Mutating a minibinder against EspC

The surface covered by the binder was a long, mostly helical face of EspC, an excreted virulence factor from Actinoplanes consettensis. Leucines, methionines, valines and isoleucines made up much of it, alongside polar and acidic residues and a short loop. The binder had 85 residues and laid three helices against this face. All structures and binding effects here were model predictions, and experiments might show something different.

Target sequence: MSDRGVAGSLYDIWHAGSVLMPQLSGQVRDAWSSLARTEYDDLVTFDRPYDVFGSATVELQQEIAQLRYALEATLEEMYENVDLIGDALVTTADSYQNVDTGAYEMFDKMRLPADEKFPQ

Starting binder sequence: MTEEEKDELTKVLQKIVIIPIVGPDEKKMKNLFLDFARRIIYTRAGEIKAKHPEKFSEEEREYAFEKLQKIVDEMLEQLDKYFNS

Here is the predicted structure of the unmutated complex.
């Protein structure tokens, strides 16, 4: 169990929201971008004329497009929700820090001040 | 996304919210998302294969599955590149 106290726990929450969640969201966005940029490569993969497998080729191309769209939508939901989680974590840490200002000022009289207040 | 897929993603997001509280693990968060995205690909590719009508010749099915697998492999490689880099 962590013995860091309230200030240490609030910093961990703030750090997750302001650093870790944006890092995760950015990687998901990069994957999304990569998939979106290569959408038309699926069509190039089908290298036979329509006359040679016409309906199978058309149906398959449509189903693969739906697969790629489902994956892109999934990644979009991921990075959108990770961004929301990050914002909520920062808001939570800020709210506790502001509500506990009186208690925090009392501890400052007994300990080194928290001039390392959370960066914003 | 289907409603079932949305429900499963919600469960993954719930796990990601907890990780910063109990001990941040960036690799665990990435793996949860990567595993979910791979499952979407595998599930949907399997559905495509299951829809292959009896009216298509064996050669048509071989061509279809070859092209599907190539595209699936490329999508998996793109995911791996950005989640494991």
């Amino acid at each position: 169990m962590s013995d860091r106290g309230v200030a240490g726990s609030l910093y961990d929450i703030w750090h997750a929201g302001s650093v870790l969640m944006p890092q995760l969201s950015g990687q998901v966005r990069d994957a999304w971008s990569s998939l979106a940029r290569t959408e038309y490569d699926d069509l190039v993969t089908f290298d036979r004329p329509y006359d040679v497998f016409g309906s199978a080729t058309v149906e398959l191309q449509q189903e693969i497009a739906q697969l790629r769209y489902a994956l892109e939508a999934t990644l979009e939901e991921m990075y959108e929700n990770v961004d929301l989680i990050g914002d909520a974590l920062v808001t939570t840490a800020d709210s506790y820090q502001n509500v506990d200002t009186g208690a925090y000022e009392m501890f400052d009289k007994m300990r080194l001040p928290a001039d390392e207040k959370f960066p914003q | 996304m289907t409603e079932e897929e949305k429900d499963e993603l919600t469960k993954v997001l719930q796990k990601i919210v907890i990780i910063p509280i109990v001990g941040p693990d960036e690799k665990k968060m990435k793996n949860l998302f990567l595993d979910f995205a791979r499952r979407i690909i595998y599930t949907r590719a399997g559905e495509i294969k299951a829809k292959h009508p009896e009216k298509f010749s064996e050669e048509e099915r071989e061509y279809a599955f070859e092209k599907l697998q190539k595209i699936v492999d490329e999508m998996l490689e793109q995911l791996d590149k950005y989640f494991n880099s």

The binder's first two helices covered hydrophobic target residues such as M21, L24, L71 and M78, while its third ran from target F53 past T45 to A31. Every mutation below was in the binder, and the starting design served as the first running best.

The first variant combined V17W, F36L and R44F. Binder V17, in helix 1, had touched target I85; in helix 2, F36 had rested on target T74 and M78, and R44 on target L67. In our computational screen, the combination was predicted to weaken binding greatly. No reliable bound arrangement emerged, so contacts could not explain the loss.

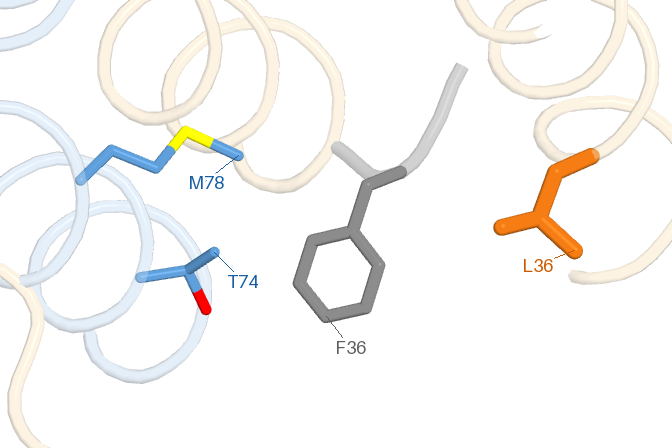
F36L overlaid on the earlier pose near target T74 and M78, with the old side chain gray, the new one orange and target residues blue. These views use one predicted model apiece and draw its polar contacts as dashes; the text counts only contacts that most of the models share.

Next came L9H in helix 1 and K67N in helix 3. Binder L9 had contacted target M78, and K67 had lain against target T45 and F46 while forming a salt bridge with D47. All told, the variant was predicted to bind much more weakly. N67 kept the packing without the bridge, H9 made no stable contact, and binder Q78 lost hydrogen bonds to target T38 and the S34 backbone. Placing polar histidine at a hydrophobic contact may have hurt, though neither mutation was isolated.

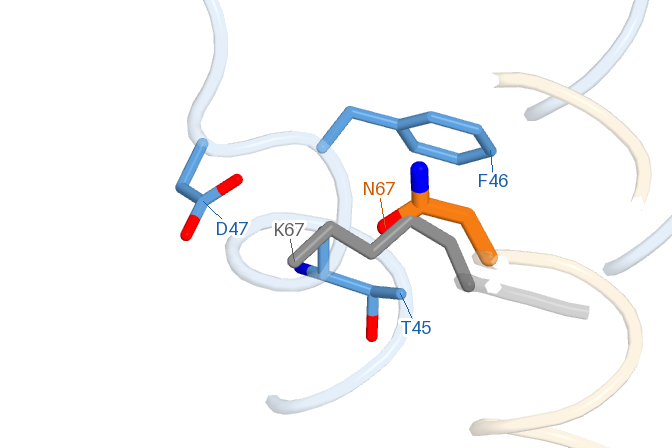
K67N beside target T45, F46 and D47.

P20F, E60M and L79W changed one residue in helix 1 and two in helix 3, which had touched target A16, F53 and L75, respectively. Of the two designs, the better predicted binder was the running best, by a wide margin. The variant could not be placed with confidence. The larger aromatic rings may not have fitted, but there were no contacts to confirm this.

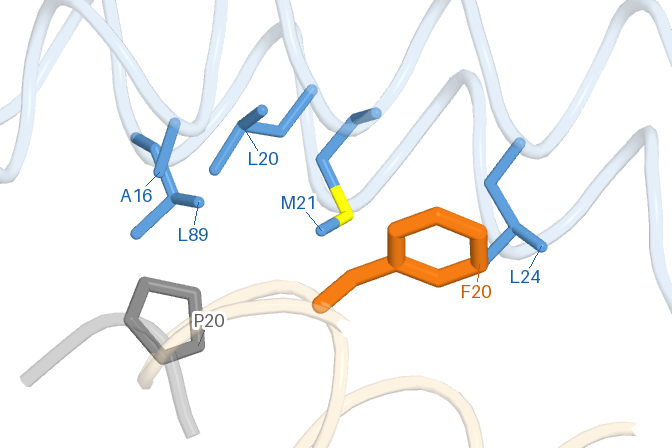
P20F overlaid on the earlier pose among target A16, L20, M21, L24 and L89.

M29E and F33K both altered helix 2, where M29 had covered target M21 and L24, and F33 had nestled among target L24, V28, M78 and V82. The pair was expected to leave the binder far less able to bind. No dependable complex was obtained, plausibly because burying charges against this nonpolar patch would strip them of water without offering a partner.

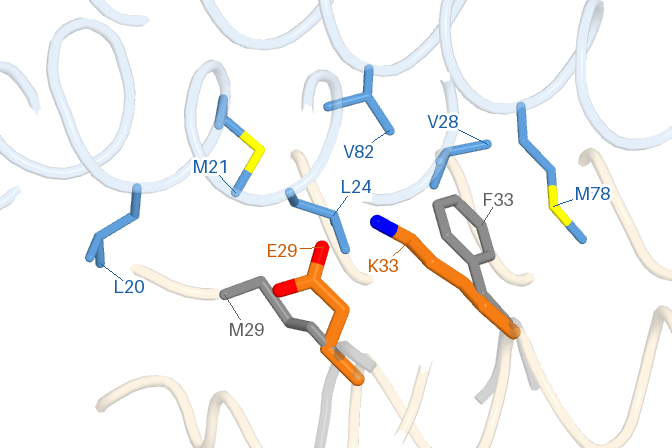
F33K and M29E overlaid on the earlier pose near target L20, M21, L24, V28, M78 and V82.

Another variant carried M1Q at the N-terminus, with E59L and I71L in helix 3. Binder M1 had touched target T74, E59 had paired with target R48, and I71 had met target D42, T45 and I64. With these mutations, predicted binding went down. L71 kept its neighbours and added target D41, but Q1 and L59 only grazed the target, and the bridges to target R48 and D47 disappeared. The thinner contacts at binder positions 1 and 59 may have contributed.

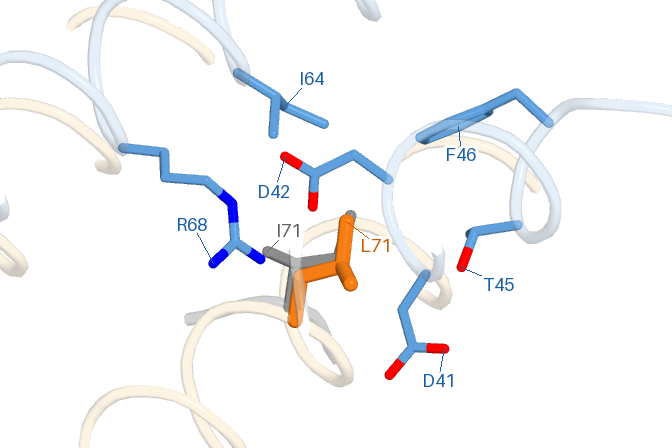
I71L among target D41, D42, T45, F46, I64 and R68.

E74R and Y82V followed, both in helix 3. Binder E74 had made no lasting contact, whereas Y82 had lain over target D30, A31 and S34. In our screen, the pair was predicted to strengthen binding, and it became the running best. R74 reached target D41 and hydrogen-bonded to T45, while binder V82 still touched target D30 and A31. A long, positive side chain probably suited this acidic stretch better than glutamate, although the valine could also have helped.

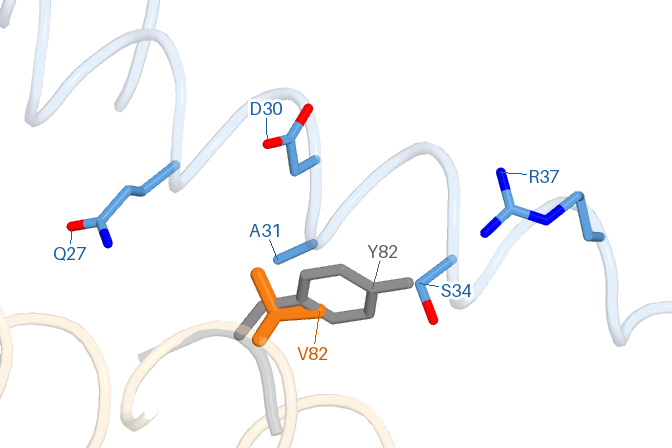
Y82V near target Q27, D30, A31, S34 and R37.

On that background, F33Y and A45M were tried in helix 2. Binder F33 had occupied the patch around target L24 and M78, and A45 had only brushed target L67. All told, the variant bound far more weakly in the model. Neither new residue held a contact, and binder M29 and F36 lost target L24 and M78, respectively. A tyrosine hydroxyl in a nonpolar site, or the extra bulk of methionine, may have displaced the helix.

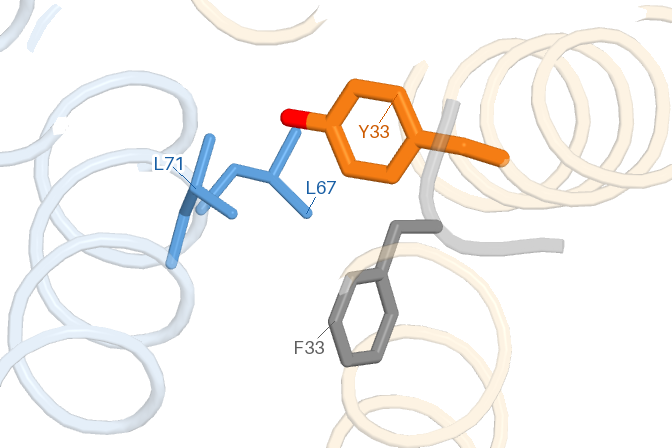
F33Y with target L67 and L71, the old binder overlaid on the new pose.

V17L and I21P in helix 1 came with E26M in helix 2. Binder V17 had touched target I85, I21 had no regular partner, and E26 had skimmed target Q23 and Q27. Between this variant and the running best, neither was predicted to be clearly better, so the mutations were dropped. L17 retained target I85, P21 grazed target D12, and M26 met target L20 and L24. Contacts lost by binder L13, I16 and P20 may have offset the gains.

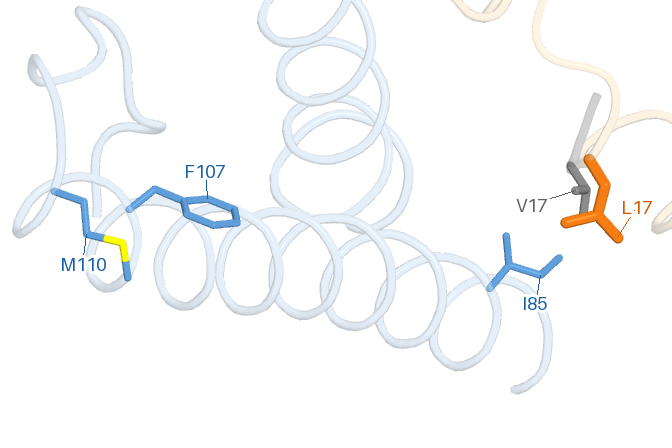
V17L near target I85, F107 and M110.

H52F changed a loop residue that had touched target E63, and M75Y a helix 3 residue set among target L35, L67, R68 and L71. The pair was expected to leave the binder about as able to bind, and was not kept. F52 lay against target A56, E59 and L60, while Y75 gave up target L71 and hydrogen-bonded to D42. Binder K55 lost its bridge to target E59, so the changes seemed to amount to an even trade.

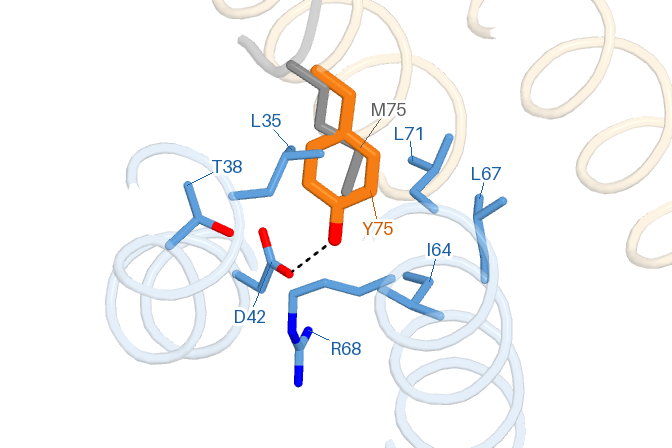
M75Y among target L35, T38, D42, I64, L67, R68 and L71.

E60N and K67I removed two charges from helix 3. Binder E60 had rested on target F53, and K67 on target T45 and F46, with its bridge to D47. When both were made, predicted binding stayed roughly put, as did the running best. The new residues preserved that packing, but the bridge was gone, suggesting that it was dispensable here.

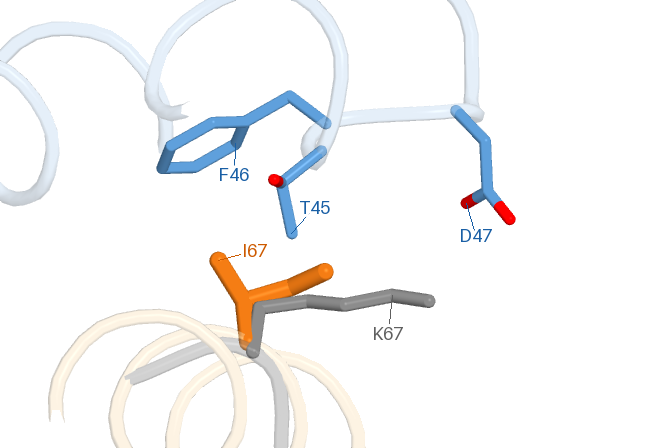
K67I beside target T45, F46 and D47.

K15E was then paired with F56Y. Binder K15, in helix 1, had no consistent contact, and F56, in the loop before helix 3, had touched target A56. The screen predicted essentially unchanged binding, and neither mutation was retained. E15 remained unengaged and Y56 still touched target A56, which probably explained the tie.

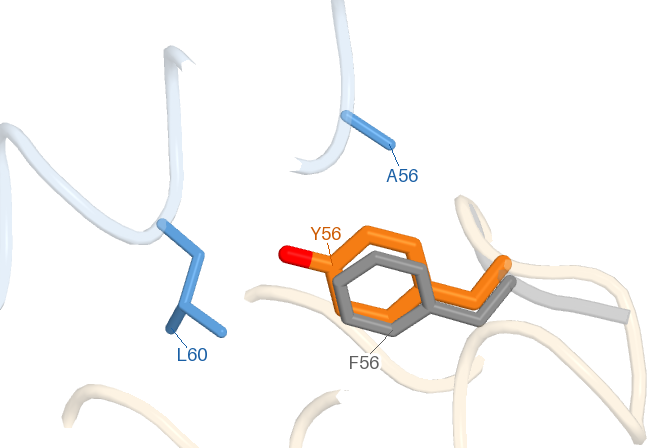
F56Y near target A56 and L60.

K51V and F83W altered the ends of helices 2 and 3. Binder K51 had formed a salt bridge with target E63, and F83 had contacted target V28 and A31. Overall, the variant was computed to bind more weakly. W83 kept the same partners, whereas V51 no longer engaged the target. Losing the charge pair was a plausible cause, though the bulk of tryptophan could not be excluded.

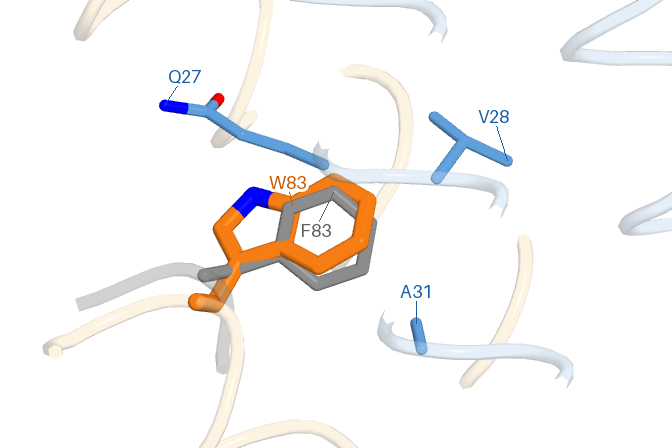
F83W beside target Q27, V28 and A31.

K67Y and R74Y put two tyrosines in helix 3, where K67 had engaged target T45, F46 and D47, and R74 target D41 and T45. Of the two designs, the running best was by far the better predicted binder. Y67 met target F46 and I64 and hydrogen-bonded to the D42 backbone, while Y74 touched target T38. Binder I71 lost target D42 and T45, and binder E59 its bridge to target R48. The rings may have shifted the helix, besides removing positive charge near an acidic surface.

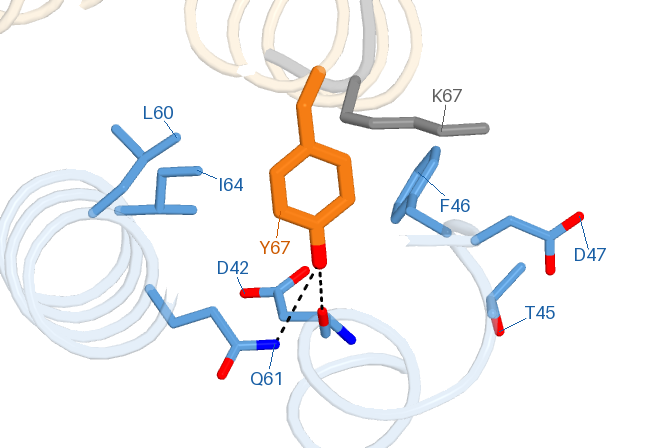
K67Y among target D42, T45, F46, D47, L60, Q61 and I64.

K30A and A37L in helix 2 were combined with F56Y. Binder K30 had touched target Q27, A37 had scarcely reached target L71 and M78, and F56 had rested on target A56. The variant was expected to leave the binder better able to bind, and became the running best. L37 settled against target L75 and M78, A30 made only glancing contact, and Y56 added target S55 and a hydrogen bond to target E59. Leucine plausibly filled hydrophobic space left by alanine. F56Y had brought no gain alongside K15E, but had lacked this hydrogen bond there, so the credit could not be divided.

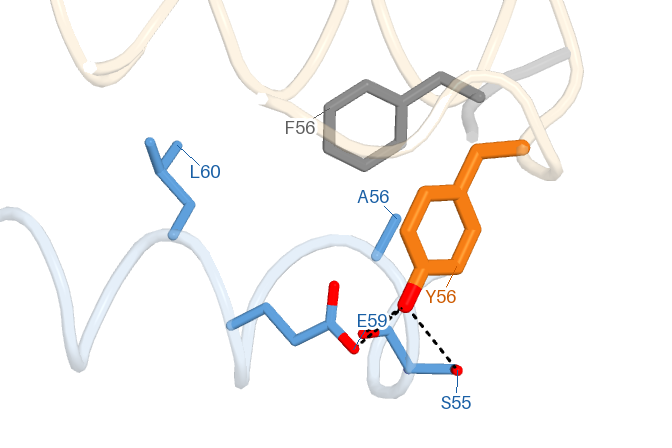
F56Y near target S55, A56, E59 and L60.

E26D, Q78E and V82H were made on this new background. Binder E26 had touched target L20; in helix 3, Q78 had hydrogen-bonded to target S34 and T38 and touched L35, and V82 had met target Q27, D30 and A31. With these mutations, predicted binding fell sharply. D26 only grazed target Q23. E78 and H82 both engaged target R37, but E78 lost the hydrogen bond to target T38, and H82 left the valine's patch. The new salt bridge from E78 apparently did not make up for the losses.

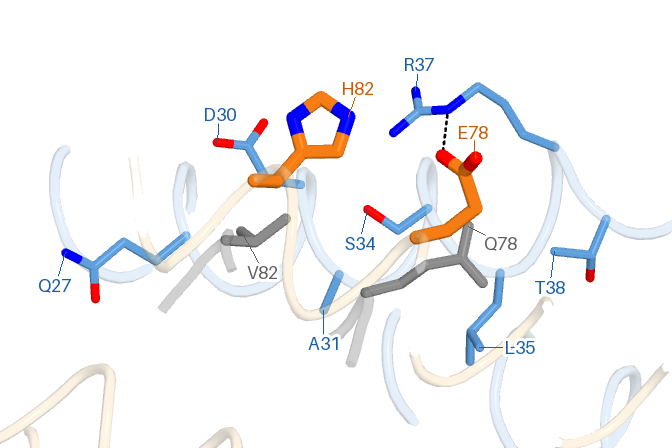
Q78E and V82H with target Q27, D30, A31, S34, L35, R37 and T38.

L13A, F33H and L37A changed helices 1 and 2. Binder L13 had contacted target N81 and I85, F33 target L24, V28, M78 and V82, and L37 target L75 and M78. In our screen, the set was predicted to weaken binding greatly. A13 lost steady contact, A37 only brushed target L71 and L75, and H33 no longer reached target V82. The smaller or more polar side chains probably covered this hydrophobic surface poorly.

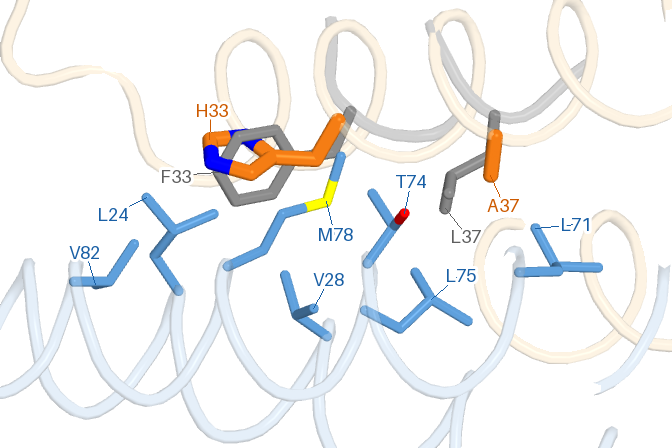
F33H and L37A among target L24, V28, L71, T74, L75, M78 and V82.

The best design overall carried K30A, A37L, F56Y, E74R and Y82V, and was predicted to bind better than the start, with a confidently modelled interface.

Final binder sequence: MTEEEKDELTKVLQKIVIIPIVGPDEKKMANLFLDFLRRIIYTRAGEIKAKHPEKYSEEEREYAFEKLQKIVDRMLEQLDKVFNS

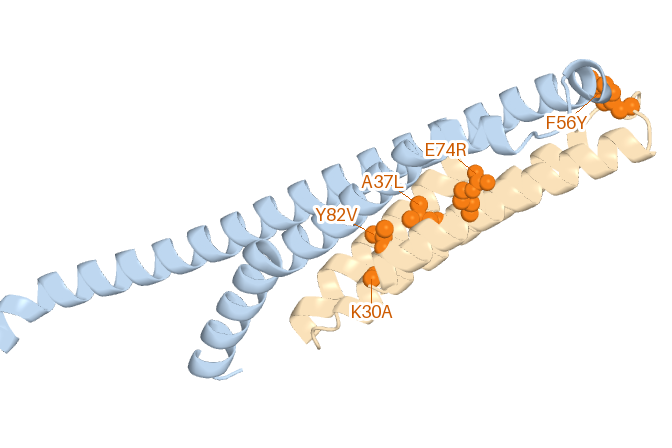
The final complex, with the target pale blue, the binder pale orange and side chains differing from the start as orange spheres.

Because mutations always came in groups, the preferences at single positions remained inferences. Over the target's nonpolar patch, including M21, L24, V28, L75, M78 and I85, the predictions favored hydrophobic binder residues: phenylalanine at 33, supported by L9, L13, M29, F36 and L37. Every variant that put lysine, tyrosine or histidine at 33 fared far worse. Along the target's polar and acidic stretches, they favored arginine at binder position 74 near target D41, D42 and T45, lysine at 51 against target E63, and glutamine at 78 for target S34 and T38. They also favored a design with tyrosine at binder position 56 near target E59 and a compact valine at 82, while position 67 accepted isoleucine, which kept the packing on target T45 and F46.

The predictions argued against putting charged or polar groups on the hydrophobic patch, trimming its leucines to alanine, or adding several bulky rings at once. New contacts tended to bring no predicted gain when they came at the cost of several established ones.